Q: Which surface of the target, bacterial methylglyoxal synthase, does this 68-residue minibinder cover? Here are the sequences.

Target: MKIALIAHDKKKDLIIEFSKLHEAYLKTHQLYATGTTGKKIMEHTNLSVNLKKSGPLGGDQEIGSMIANGKIDMVIFFRDPLTAQPHEPDVSALLRLCDVYNIPLATNPKAAELFLGELKSK

Starting binder: SPPPEAAAEIARDNLREGRSKMAYAILAGLAENADRRLRRTIMDLLRIIIANFPDWRRPAEELLRRLQ

A: It lies across two target helices and a loop. The binder's first helix follows the helix carrying target R96, L97, V100 and Y101. Its second runs past Q61, S65, A68 and N69 on the other target helix, and meets the target loop at P56 and L57. Every structure and outcome here is a prediction, with no experiment behind it. Each variant edits the parent sequence, the best binder so far.

Q: Binder Y24 rests on target L57, and L30 on target A68. Is Y24→F with L30→R something I'd regret ordering?

A: Probably; predicted binding is much worse, and the variant cannot be placed reliably on the target. Burying arginine's charge beside a small hydrophobic residue may be costly, but the two edits are not separated.

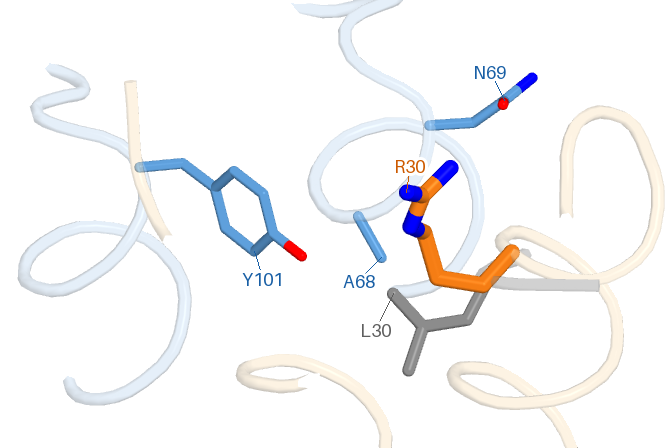
L30→R near target A68, N69 and Y101, with the old side chain gray, the new one orange and target residues blue. These views use one predicted model apiece and draw its polar contacts as dashes; the text goes by what most predictions agree on, which may be fewer bonds.

Q: Binder P3 sits against target Y101, and D13 forms a salt bridge with target R96. How would you characterise the impact of P3→W with D13→K?

A: The modelled bound state is strongly destabilised, with no dependable arrangement left. Lysine would face a like charge, and tryptophan is far bulkier than proline; either could be responsible.

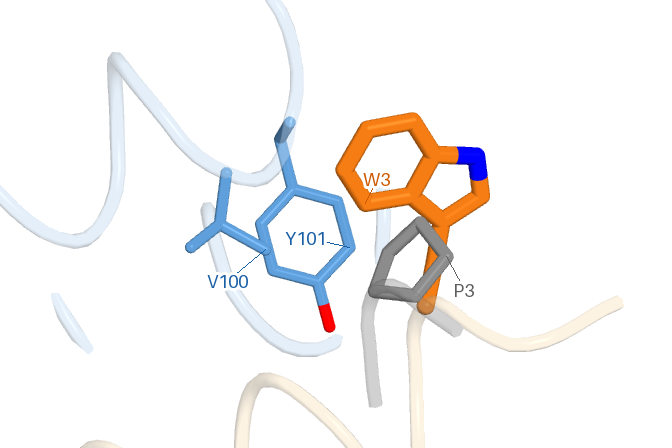
P3→W beside target V100 and Y101.

Q: Binder A25 touches target L57 and Q61, and its backbone hydrogen-bonds to target S65. Does A25→G weaken binding?

A: Yes, severely in the prediction, which finds no convincing fit. Glycine removes a packing methyl group and tends to loosen helices, which this parent may be unable to absorb.

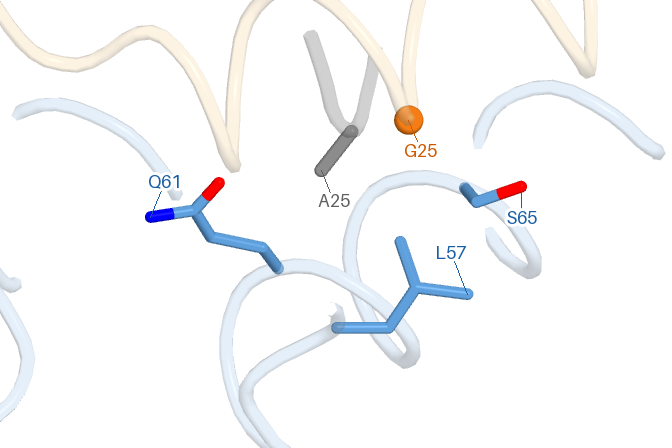
A25→G with target L57, Q61 and S65.

Q: Binder G29 also makes a backbone hydrogen bond to target S65. Is G29→S deleterious to binding?

A: Yes, it is predicted to be highly deleterious, leaving the binder's position uncertain. The helices may approach too closely here to admit a side chain.

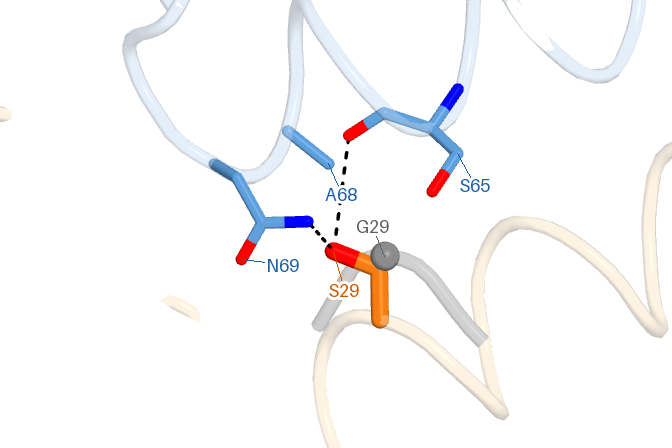
G29→S facing target S65, A68 and N69.

Q: Binder K21 lies along target L57 and Q61. Would I regret ordering K21→N?

A: Probably; computed binding falls sharply, and no trustworthy complex emerges. Lysine's long carbon chain can cover a leucine, which short, polar asparagine presumably does poorly.

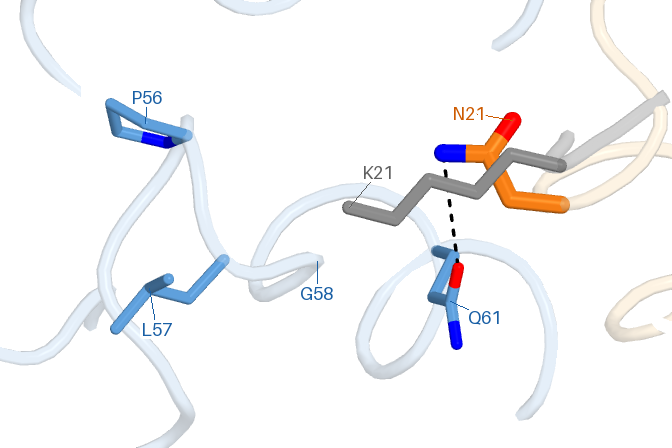
K21→N near target P56, L57, G58 and Q61.

Q: Returning to binder D13 and its salt bridge with target R96, what does D13→M do to the bound state?

A: It greatly destabilises the modelled complex, and the binder has no clear placement. Methionine is uncharged, so losing the acidic partner for R96 seems damaging even without added repulsion.

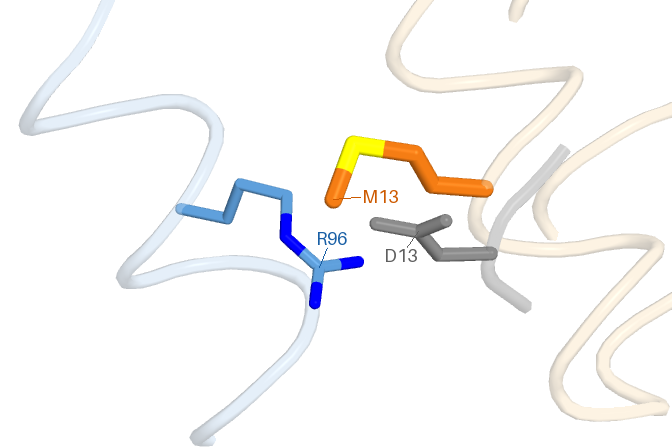
D13→M opposite target R96.

Q: Does G29→A, at the binder's backbone contact with target S65, weaken binding?

A: Yes, predicted binding is far weaker, again without a reliable structure. Alanine normally suits helices better than glycine, so this result, like serine's, suggests a lack of room.

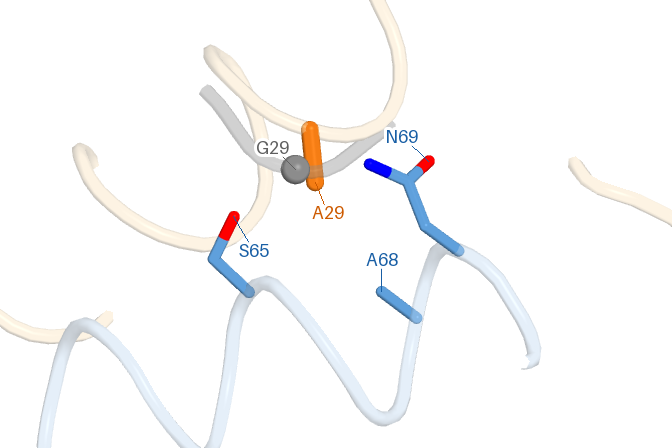
G29→A facing target S65, A68 and N69.

Q: Binder M22 nestles among target Q61, A93 and L94, while W56 covers target P56 and L57. Is M22→Y with W56→M deleterious?

A: Yes, heavily so by prediction, and the binding geometry is unresolved. A rigid ring may not fit where flexible methionine does, though this variant cannot distinguish that from the loss of tryptophan.

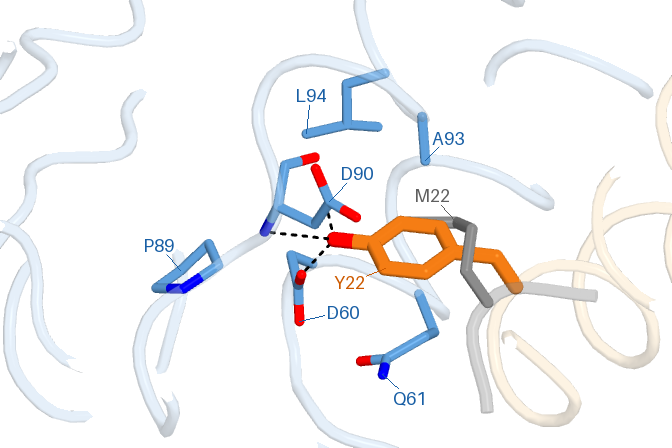
M22→Y among target D60, Q61, P89, D90, A93 and L94.

Q: With binder M22 against target Q61, A93 and L94, and G29 bonded to target S65, would I regret M22→G plus G29→D?

A: Probably; expected binding is much poorer, with no credible docked form. One edit strips away hydrophobic packing and the other adds a charged side chain at an apparently tight spot. Either might suffice.

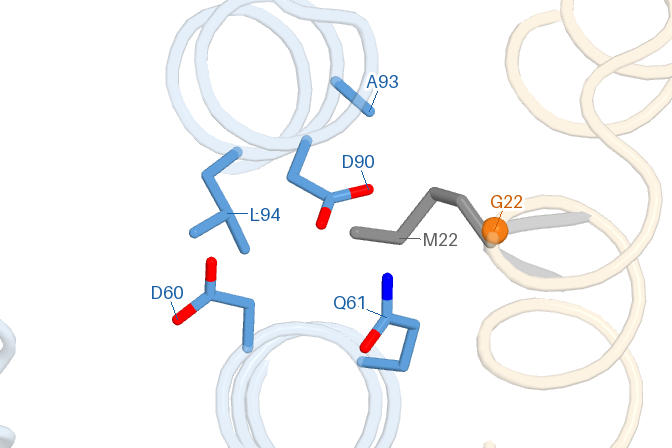
M22→G, laid onto the parent's pose, with target D60, Q61, D90, A93 and L94.

Q: Binder R19, in the loop between the first two helices, has no consistent target contact. How does R19→E affect the bound state?

A: The predicted bound state is greatly stabilised, and this variant becomes the parent sequence. E19 hydrogen-bonds to target H87 and packs against H87 and P89. Binder N14 now touches P89 and bonds to its backbone, and I10 reaches target A93, while M22 loses A93 and Y24 loses target L57. The gain probably comes from engaging the patch around P89, despite E19 lying near the like-charged target D90.

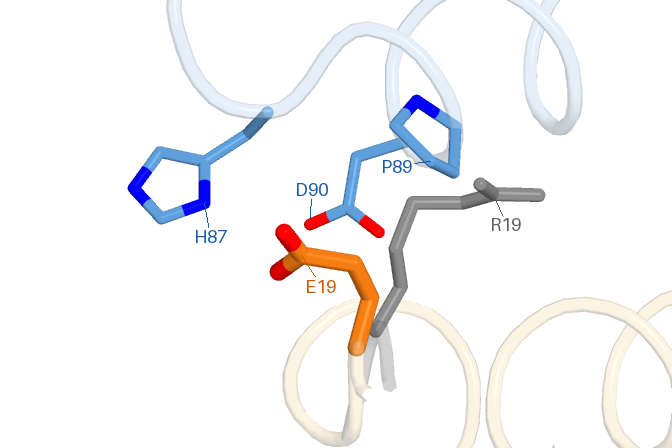
R19→E near target H87, P89 and D90.

Q: Binder A28 only grazes target S65, and W56 covers target P56 and L57. Does A28→R with W56→M weaken binding?

A: No, it strengthens predicted binding, and both edits join the parent sequence. R28 forms a salt bridge with target E62 and a hydrogen bond to S65. M56 keeps only P56, while binder Y24 regains L57. Binder A25 loses L57, and the hydrogen bonds from N14 to target P89 and E19 to target H87 disappear. The new charge pair is a plausible explanation, but neither edit is isolated.

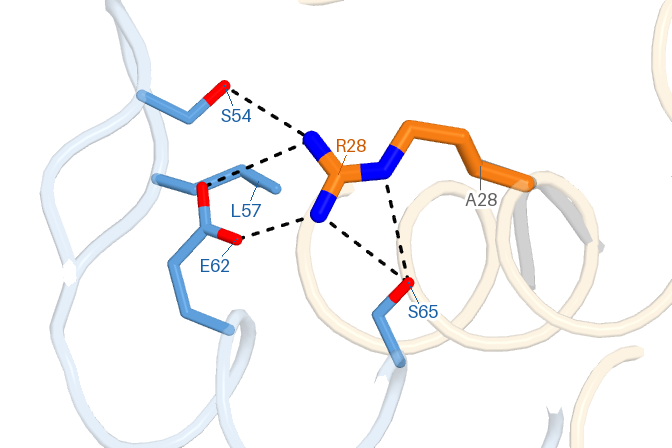
A28→R with target S54, L57, E62 and S65.

Q: Binder A7 sits against target Y101. Is A7→N deleterious?

A: Yes, the prediction is far worse and offers no secure placement. Asparagine is larger and more polar, probably a poor match for a close contact with an aromatic ring.

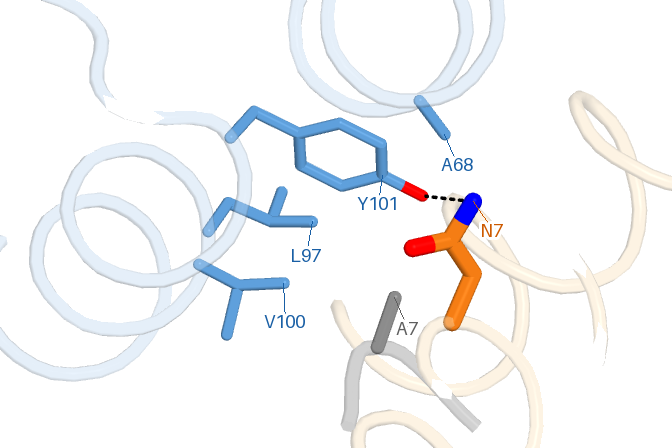
A7→N near target A68, L97, V100 and Y101.

Q: In this parent, binder A25 touches target Q61 and bonds through its backbone to target S65. Would I regret A25→G here?

A: Not really; predicted binding is about the same, and the parent keeps alanine. G25 retains the backbone bond but loses Q61. The edit that badly hurt the starting binder is now tolerated, perhaps because the added contacts compensate and A25 has already lost target L57.

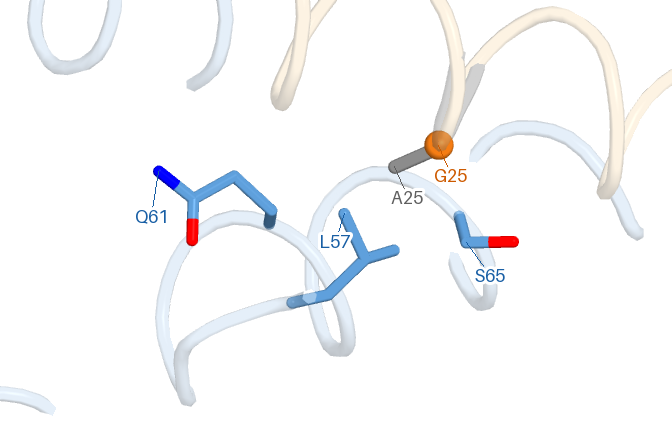
A25→G with target L57, Q61 and S65.

Q: Binder A7 contacts target Y101, and R28 engages target E62 and S65. What is the impact of A7→V with R28→K?

A: The computed bound state is substantially destabilised. V7 still touches Y101, but binder P3 loses that ring and A6 loses target V100, while P2 picks up V100 and A25 regains target L57. K28 hardly reaches E62 or S65. Valine may displace the first helix, and lysine may not reproduce arginine's reach and hydrogen bonding; their shares are unknown.

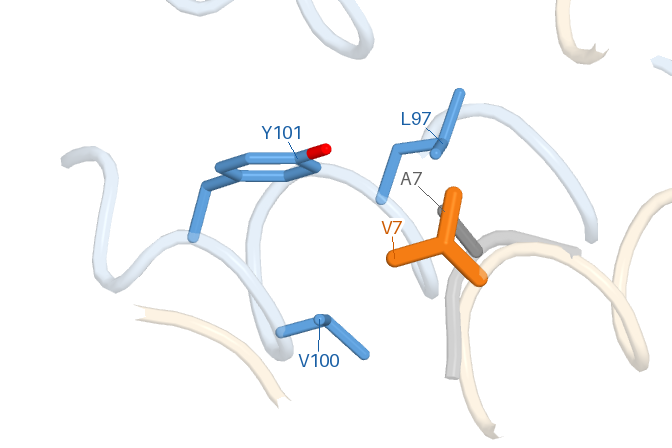
A7→V beside target L97, V100 and Y101.

Q: Binder R28 pairs with target E62, and both it and G29 bond to target S65. Does R28→L with G29→Q weaken binding?

A: Yes, drastically in the model, which cannot settle on a complex. Leucine can form no salt bridge, and glutamine would crowd a position that seems to have no spare room. Both could contribute.

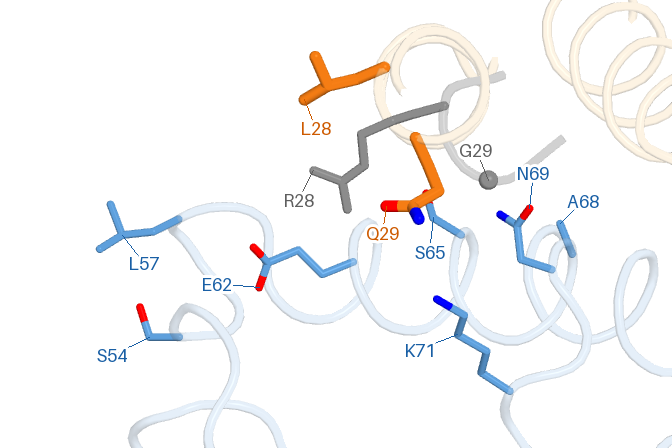
R28→L and G29→Q with target S54, L57, E62, S65, A68, N69 and K71.

Q: Binder I26 leans on target L97. Is I26→Y deleterious?

A: Yes, it is predicted to be very harmful. Y26 touches target A68, L97 and Y101 and hydrogen-bonds to Y101, while binder E19 gains target A93 and M22 gains L97. However, binder P3, A6 and A7 lose their hold on target V100 and Y101. The ring seems to make its contacts at the first helix's expense.

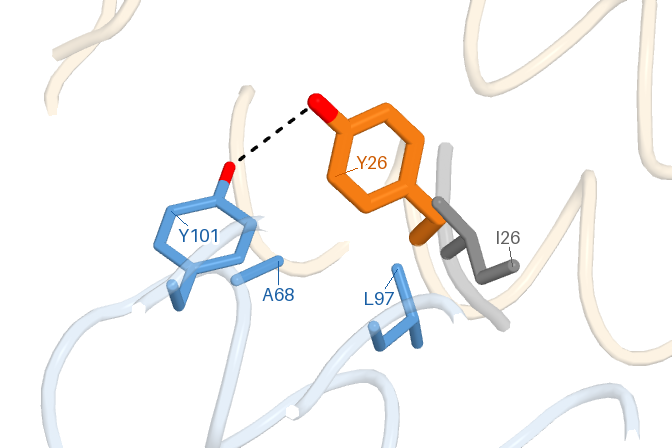
I26→Y among target A68, L97 and Y101.

Q: Binder D13 pairs with target R96, and I26 touches target L97. Is D13→S with I26→F an order I'd regret?

A: Probably; modelled binding drops steeply, and no fit is convincing. Removing the acid and introducing a ring both echo earlier losses, so neither can be singled out.

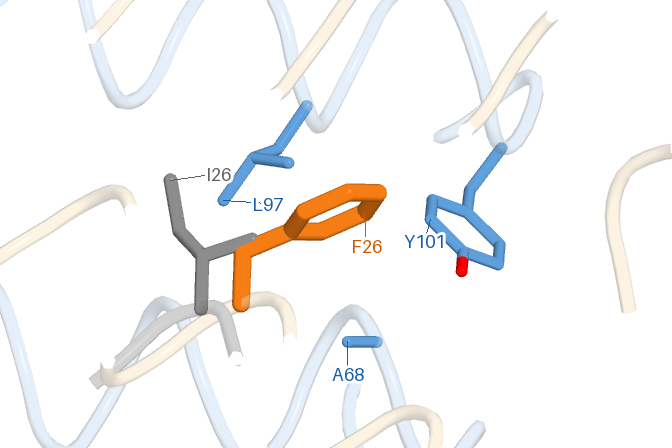
I26→F among target A68, L97 and Y101.

Q: Binder A7 meets target Y101, and E19 lies against target P89 and D90. How does the bound state respond to A7→L with E19→G?

A: It is predicted to be much less stable. L7 touches target A68 and Y101, but G19 scarcely meets P89 or D90. Binder N14 gains target A93 and the backbone bond to P89, and E17 pairs with target R96. Meanwhile binder P3 loses Y101, and K21 and G29 lose hydrogen bonds to target P56 and S65. Leucine's bulk may shift the binder, though the emptied loop position could also matter.

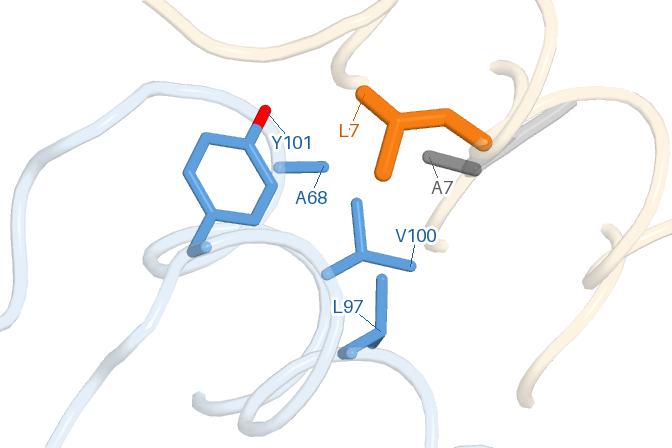
A7→L near target A68, L97, V100 and Y101.

Q: Binder E19 touches target P89 and sits close to the like-charged target D90. Does E19→S alone weaken binding?

A: No, predicted binding strengthens, and the edit is kept. S19 still packs on P89 and now hydrogen-bonds to D90, while binder N14 recovers its bond to the P89 backbone. Serine probably preserves the useful loop contact while replacing repulsion with a hydrogen bond.

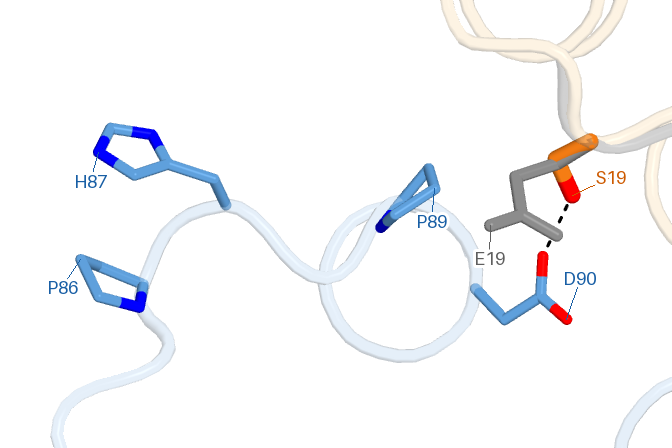
E19→S with target P86, H87, P89 and D90.

Q: Which design is best overall?

A: That last variant, carrying R19→S, A28→R and W56→M. It is predicted to bind far better than the start, and its modelled interface is confident.

Final binder: SPPPEAAAEIARDNLREGSSKMAYAILRGLAENADRRLRRTIMDLLRIIIANFPDMRRPAEELLRRLQ

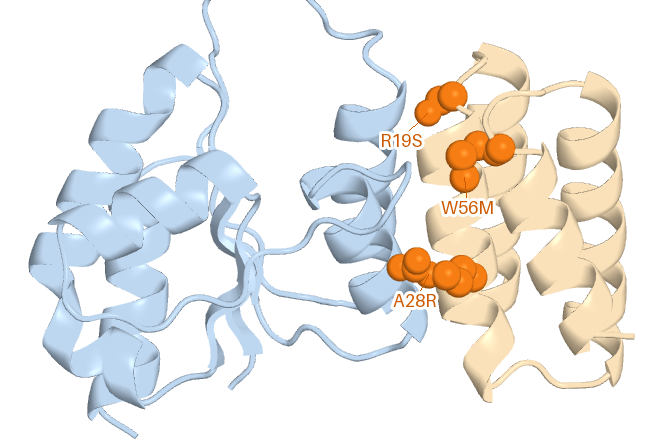
The final complex, with the target pale blue, the binder pale orange and side chains that differ from the start as orange spheres.

Q: What does this target want from a binder?

A: The predictions favor close, compact packing with well-placed polar partners around it. On the binder's first helix, that means small A7 against target Y101 and acidic D13 opposite target R96. In the loop, they favor a small hydrogen-bonding residue at binder position 19, working alongside N14 at target P89 and D90.

On the second helix, they favor long K21 across target L57 and Q61, aliphatic I26 on target L97, and glycine at 29 against target S65. Arginine at 28 suits target E62, and M22 and L30 supply hydrophobic packing, although evidence for those three comes from paired edits. Alanine at 25 is the safer choice, since glycine's effect depends on the parent.

They argue against any side chain at binder position 29, larger residues at 7, rings at 26, shortening K21 and removing the acid at 13. Extra contacts at one position are not favored when they cost the first helix its seat on target V100 and Y101.